The target was a thiamine-binding protein domain-containing protein from Streptomyces, used as this sequence: MTGQSRRVYEIHVHVPVGKDAQELQEVISLILCPVPDHAPPCPVPWATAAVGTQINVGLYATEEEANRLLVEIATVAKGANVTLHHDVDPADYQELIRQYEIEAGPR

The starting binder was a 117-residue nanobody: QLQLVESGGGLVQAGGSLRLSCTASGSVYAMGWFRQGPGKEREFVASISGSGSNTYYVDSVKGRFTISRDNAKNTLYLQMNSLKSEDTAVYYCAAVYTENGISSLHWGKGTRVTVSS

This is the structural model for those sequences.
Amino acid sequence: MTGQSRRVYEIHVHVPVGKDAQELQEVISLILCPVPDHAPPCPVPWATAAVGTQINVGLYATEEEANRLLVEIATVAKGANVTLHHDVDPADYQELIRQYEIEAGPR
Amino acid sequence: QLQLVESGGGLVQAGGSLRLSCTASGSVYAMGWFRQGPGKEREFVASISGSGSNTYYVDSVKGRFTISRDNAKNTLYLQMNSLKSEDTAVYYCAAVYTENGISSLHWGKGTRVTVSS
């Protein structure tokens, strides 16, 4: 049985001048892992980091999941330029890959 | 340059139906519909994956709106049933377009939908 292939992606959110980067990062985290009504794990392994005026969102995802998250993040990041990057070195996110492989179990 | 062209907007009575279309000038991945009502910010309505196999809707339209696509025609559809006055808005087509390993949303110019009570 073939499954969907996963890759490492990075979403870059360029925070507009005058917007609160921390507030936006918190909203993005809720999109990535919606709580409070559900216990972990999150649907897609993710990590965020602020880099200057940019929020980087690392993902270990199928292409369809990554495209859906691009749409959702762009929806809440009004006025921000949001891009999804395909050429991401998997070594930069090895922890996400390992966590997913542990949770997916044997075989 | 990718172009997205919407059509199908118009005036309709509450309870009525309308079908929006959006044709892309080139290959796109995920597509969706957004809307902007009078005096409101643009909001998400619905999206569909590149293959068409996964769909997503804002709660206020679930059960009333159906998103679909015909990839042979590069065309996105929104079937809107049981329309309400609060559905009055300019509806925008959006698509994920990829160039040089970077994907971003591209937008149409919009089509106006007016629902009269």

Residues are numbered sequentially along each chain, not by an antibody scheme. All structures and binding outcomes were computed predictions rather than measurements.

The site comprised a target helix and a neighbouring strand. Along the helix, binder Ser49 and Asn54 met target Glu64, while binder Tyr56 lay against Arg68, Val96 against Leu70, Leu105 against Val71, and Phe34 against Val71 and Thr75. Binder Glu41 formed a salt bridge with target Lys78. At the strand, binder Gly101 and Ser103 made backbone hydrogen bonds with target His86 and Leu84, respectively.

The first step introduced Ser47→Glu/Ile102→Val, and predicted association was strongly favored over the starting design. Ser47 had no consistent partner, whereas glutamate formed a salt bridge with target Arg68 and rested against Val71. Val102 retained isoleucine's packing against target Thr83 and His85. The new charge pair offered a plausible explanation, although this step did not separate the substitutions. Both were carried forward in the running best.

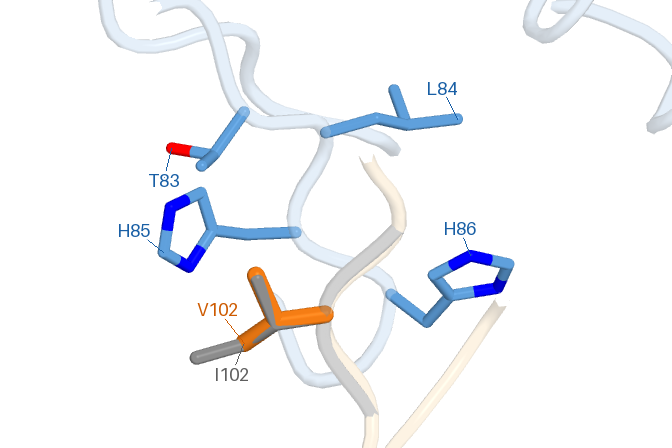
Binder Ile102→Val beside target Thr83 and His85, with the old side chain gray, the new one orange and target residues blue. These views use one predicted model apiece and draw its polar contacts as dashes; the text counts only contacts that most of the models share.

The Gly101→Arg/Ser103→Val change was predicted to hurt binding severely. Besides its backbone bond, Ser103 had packed against target Leu84 and hydrogen-bonded to His86. The variant could not be placed reliably, so harm from losing serine's hydroxyl or glycine's flexibility remained conjecture.

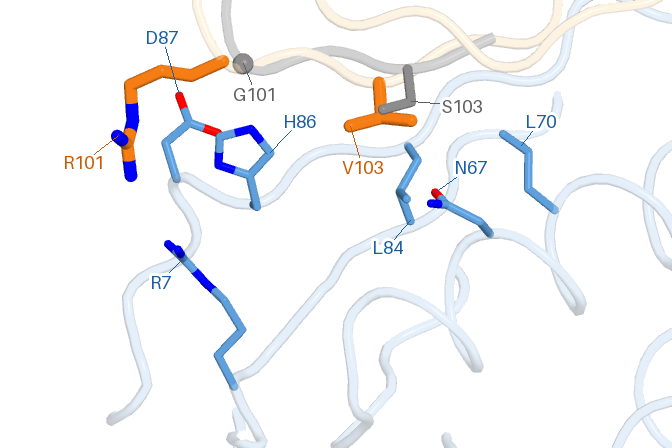
Binder Gly101→Arg/Ser103→Val near target Leu84, His86 and Asp87.

The Ser103→Tyr variant was expected to bind far less avidly than the running best. No dependable binding arrangement emerged. Because this substitution stood alone, it suggested that the space beside target Leu84 and His86 suited a small polar side chain, and that a hydroxyl on a bulky ring was no replacement.

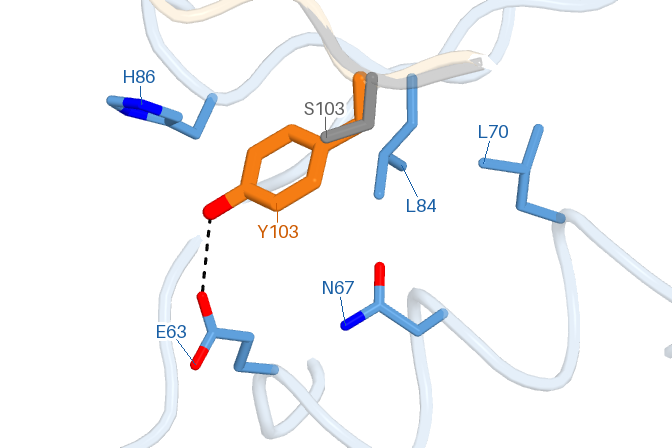
Binder Ser103→Tyr among target Asn67, Leu70, Leu84 and His86.

Set against the running best, Val96→Leu/Gly101→Tyr was computed to underperform by a wide margin. Leu96 met target Asn67 instead of Leu70, while Tyr101 kept the backbone bond to target His86 and added packing against Asp87. Elsewhere, binder Glu47 lost its contact with Val71, as did Tyr56 with Arg68, suggesting a disturbed fit along the target helix.

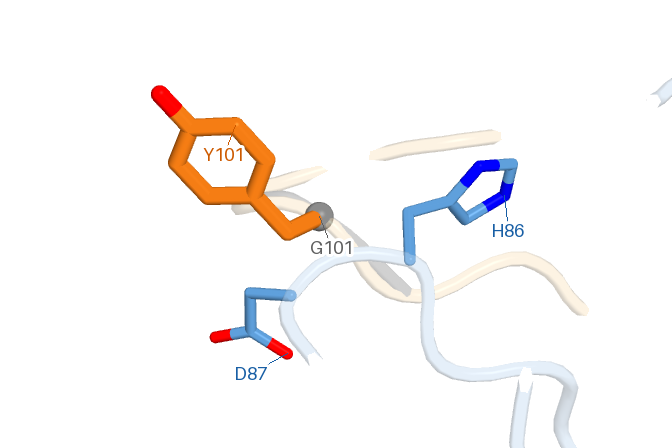
Binder Gly101→Tyr beside target His86 and Asp87.

For the binder carrying Glu47→Arg/Ser103→Phe, modelled association was heavily disfavored relative to the running best. Its placement was uncertain, but arginine would confront target Arg68 with a like charge, and phenylalanine would bring bulk without a hydroxyl to target His86. Either could have accounted for the loss.

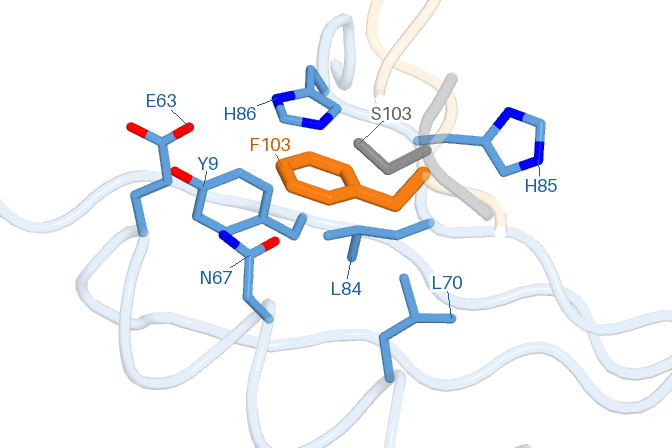
Binder Ser103→Phe, overlaid on the earlier design's pose, near target Leu84 and His86.

Ser104→Thr was neutral for predicted binding. Serine had only grazed target Leu70, Val82 and Thr83. Threonine, a methyl group larger, settled against Thr83 without evident benefit and was not retained.

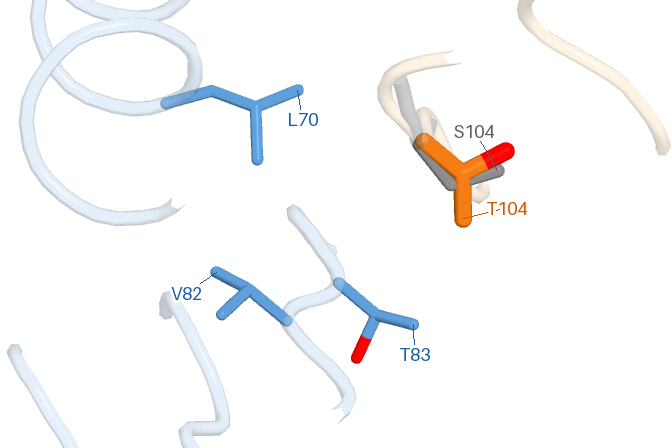
Binder Ser104→Thr beside target Leu70, Val82 and Thr83.

The Tyr56→Arg/Leu105→Lys variant was predicted to bind much less avidly than the running best. Tyr56 had lain against target Arg68, and Leu105 by then against Ala74. Positive charges might suit neither an arginine neighbour nor a nonpolar patch, but no trustworthy structure was available to distinguish these explanations.

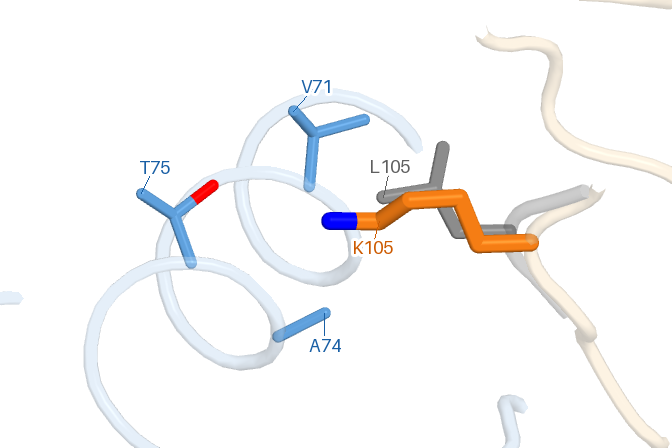
Binder Leu105→Lys, superimposed on the earlier design's pose, near target Val71, Ala74 and Thr75.

In the next step, Ser104→Met roughly matched the running best in computed binding. Despite its length, methionine merely brushed the same target residues as serine, together with Asn81. The position appeared peripheral, and serine stayed.

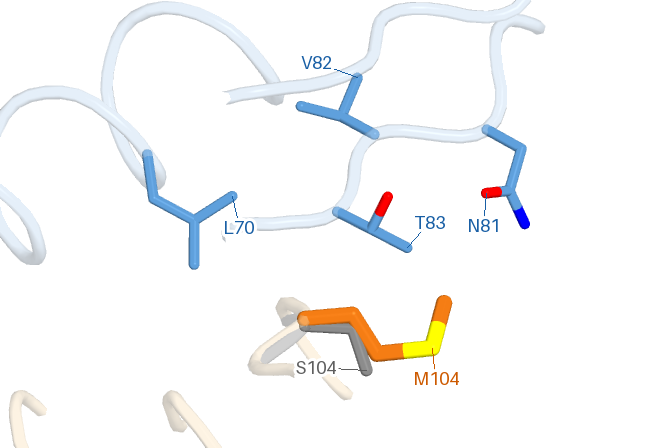
Binder Ser104→Met near target Leu70, Asn81, Val82 and Thr83.

With Val102→Ala/Ser103→Met, predicted association was strongly disfavored relative to the running best. The complex had no well-defined geometry. Alanine would offer less surface to target Thr83 and His85, while methionine would put a long nonpolar chain where serine had bonded to His86.

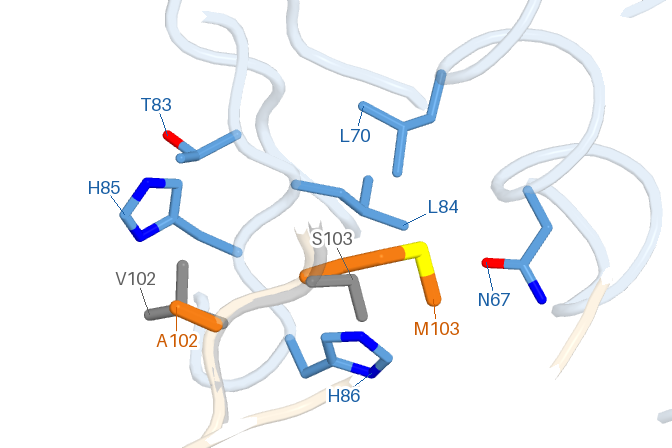
Binder Val102→Ala/Ser103→Met, overlaid on the earlier design's pose, along target Thr83 to His86.

The Val102→Thr change hurt predicted binding. Threonine packed against target Thr83 and His85 just as valine had, so the contacts did not explain the decline. Since the two side chains have similar shapes, a preference for a nonpolar group was a reasonable inference.

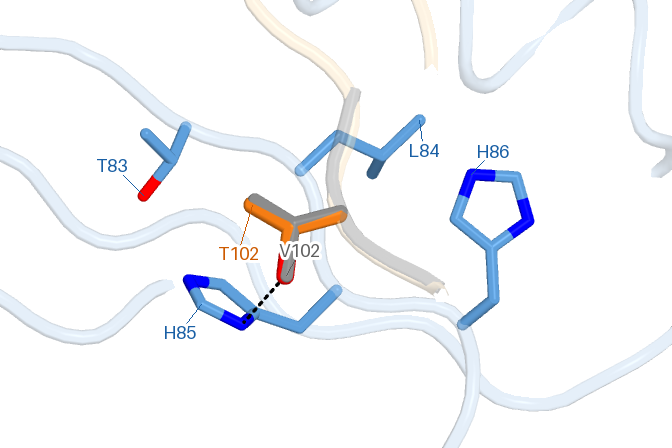
Binder Val102→Thr beside target Thr83 and His85.

The Tyr29→Gly/Ser104→Thr variant was expected to bind less avidly than the running best. Glycine gave up tyrosine's glancing contacts with target Glu63 and Asn67, Thr104 again met target Thr83, and binder Glu47 lost its packing against Val71. Given that Ser104→Thr alone had been neutral, Gly29 was the likelier cause.

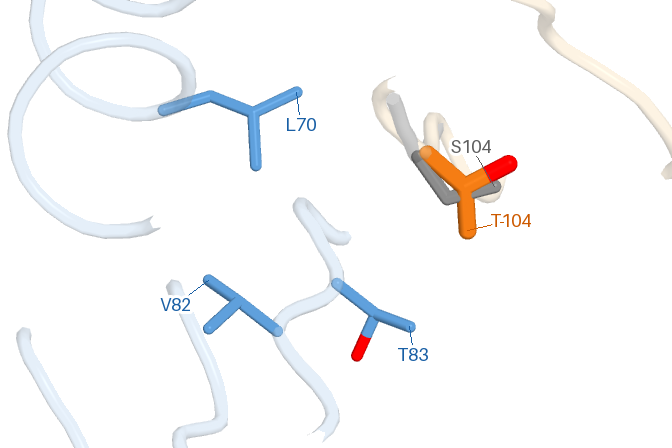
Binder Ser104→Thr with target Leu70, Val82 and Thr83.

The pair Ser51→Trp/Ser103→Met fell far short of the running best in modelled binding. Ser51 had made only faint contact with target Glu64, and the variant's orientation was unresolved. The result resembled every earlier replacement of Ser103, although the large tryptophan could also have contributed.

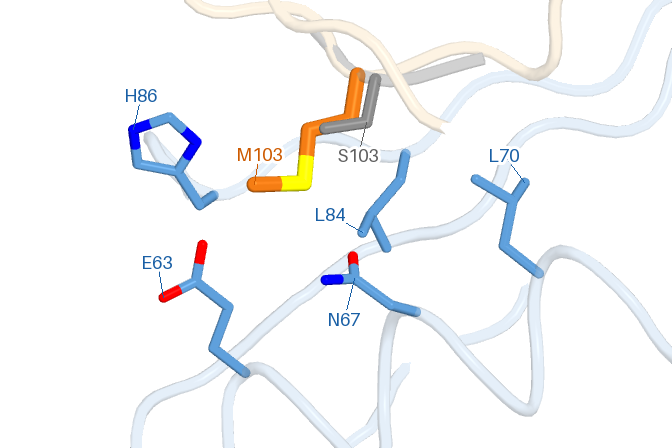
Binder Ser103→Met among target Asn67, Leu70, Leu84 and His86.

For Tyr56→Leu, computed association was disfavored relative to the running best. Tyrosine had rested against target Arg68, whereas leucine found no stable contact. An aromatic ring offers arginine a broad, flat surface, which the shorter, branched leucine presumably could not supply.

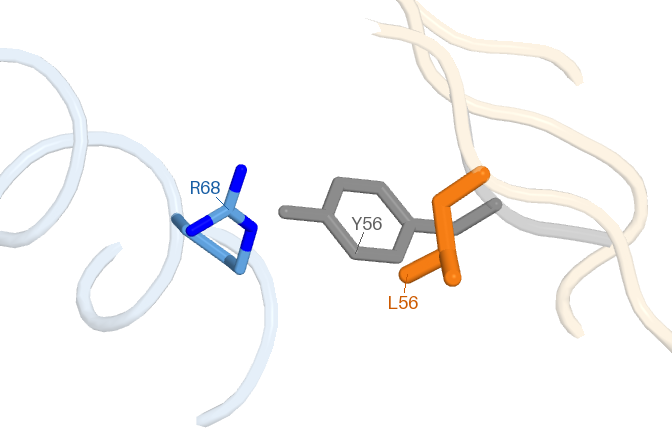
Binder Tyr56→Leu beside target Arg68.

The Tyr29→Asp change helped predicted binding. Where tyrosine had only skimmed the helix, aspartate formed a hydrogen bond with target Asn67. This apparently outweighed both the nearby like charge of target Glu63 and the loss of packing between binder Glu47 and target Val71. Asp29 was carried forward in the new running best.

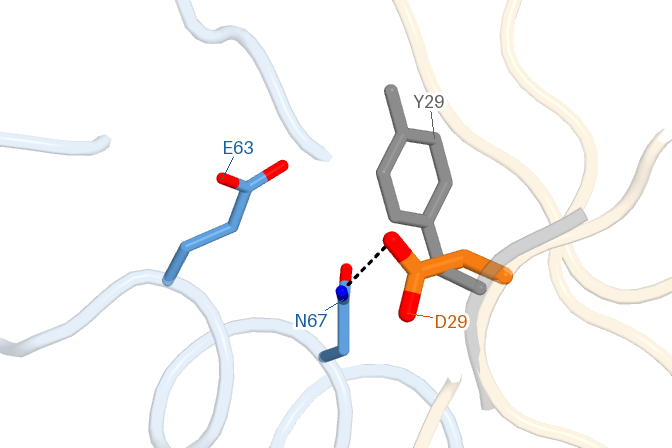
Binder Tyr29→Asp beside target Glu63 and Asn67.

The Asn54→Gly/Gly101→Tyr variant was predicted to bind about as well as this running best and was not adopted. Gly54 surrendered asparagine's hydrogen bond and most of its contact with target Glu64. Tyr101 preserved the backbone bond to target His86 and leaned on Asp87, while binder Glu47 gained packing against Arg68, so gains may have offset losses. Tolerance of Tyr101 here implicated Leu96 in their earlier pairing, though the backgrounds differed.

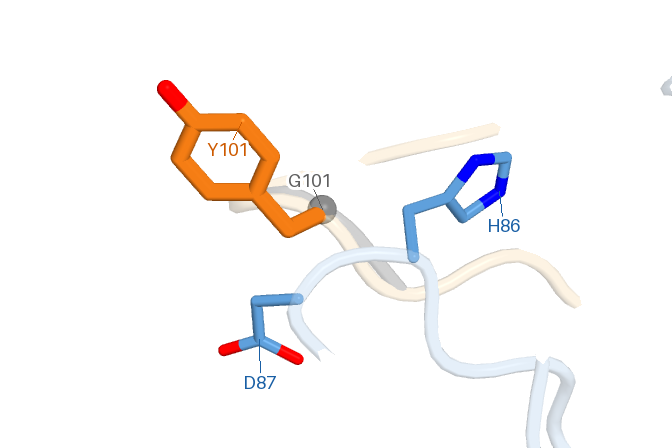
Binder Gly101→Tyr with target His86 and Asp87.

Glu47→Val greatly underperformed the running best in predicted binding. Valine could not reproduce the salt bridge to target Arg68, and no convincing complex was obtained. This single substitution supported the inference that the acidic side chain was central to the interface.

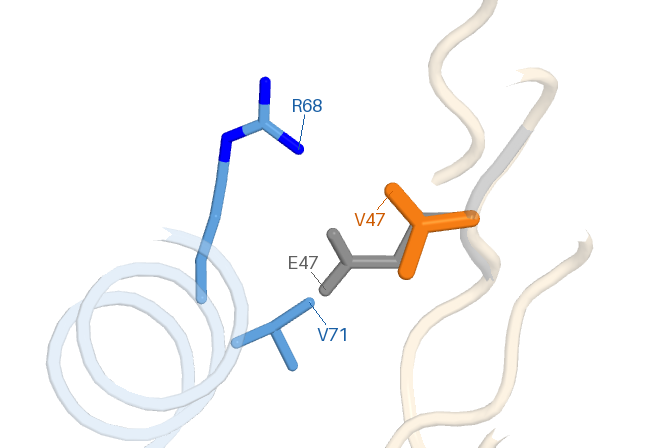
Binder Glu47→Val, superimposed on the earlier design's pose, near target Arg68 and Val71.

The best design overall carried Tyr29→Asp/Ser47→Glu/Ile102→Val, had a confidently modelled interface, and was predicted to bind far better than the start: QLQLVESGGGLVQAGGSLRLSCTASGSVDAMGWFRQGPGKEREFVAEISGSGSNTYYVDSVKGRFTISRDNAKNTLYLQMNSLKSEDTAVYYCAAVYTENGVSSLHWGKGTRVTVSS

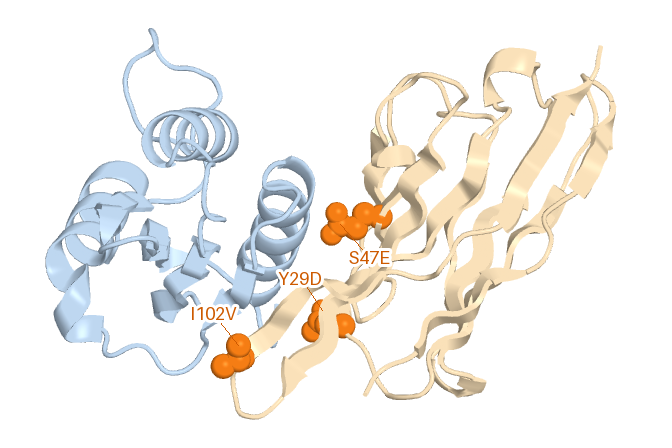
The final complex, with the target pale blue, the binder pale orange and the side chains changed from the start as orange spheres.

Taken together, the predictions favored a binder that engaged both helix and strand. On the helix, they favored acidic Glu47 and aromatic Tyr56 at target Arg68, and the hydrogen-bond acceptor Asp29 at target Asn67. Binder Phe34, Val96 and Leu105, none varied alone, supplied nonpolar packing, while Ser49 and Asn54 bonded to target Glu64. On the strand, they favored backbone pairing through binder positions 101 and 103, nonpolar Val102 and small, polar Ser103, with little preference among the residues tried at 104. The changes to avoid were enlarging Ser103, removing the negative charge at 47 or the ring at 56, and making 102 polar. Evidence from paired substitutions also counted, less firmly, against glycine at 29, leucine at 96 and positive charges at 56 and 105.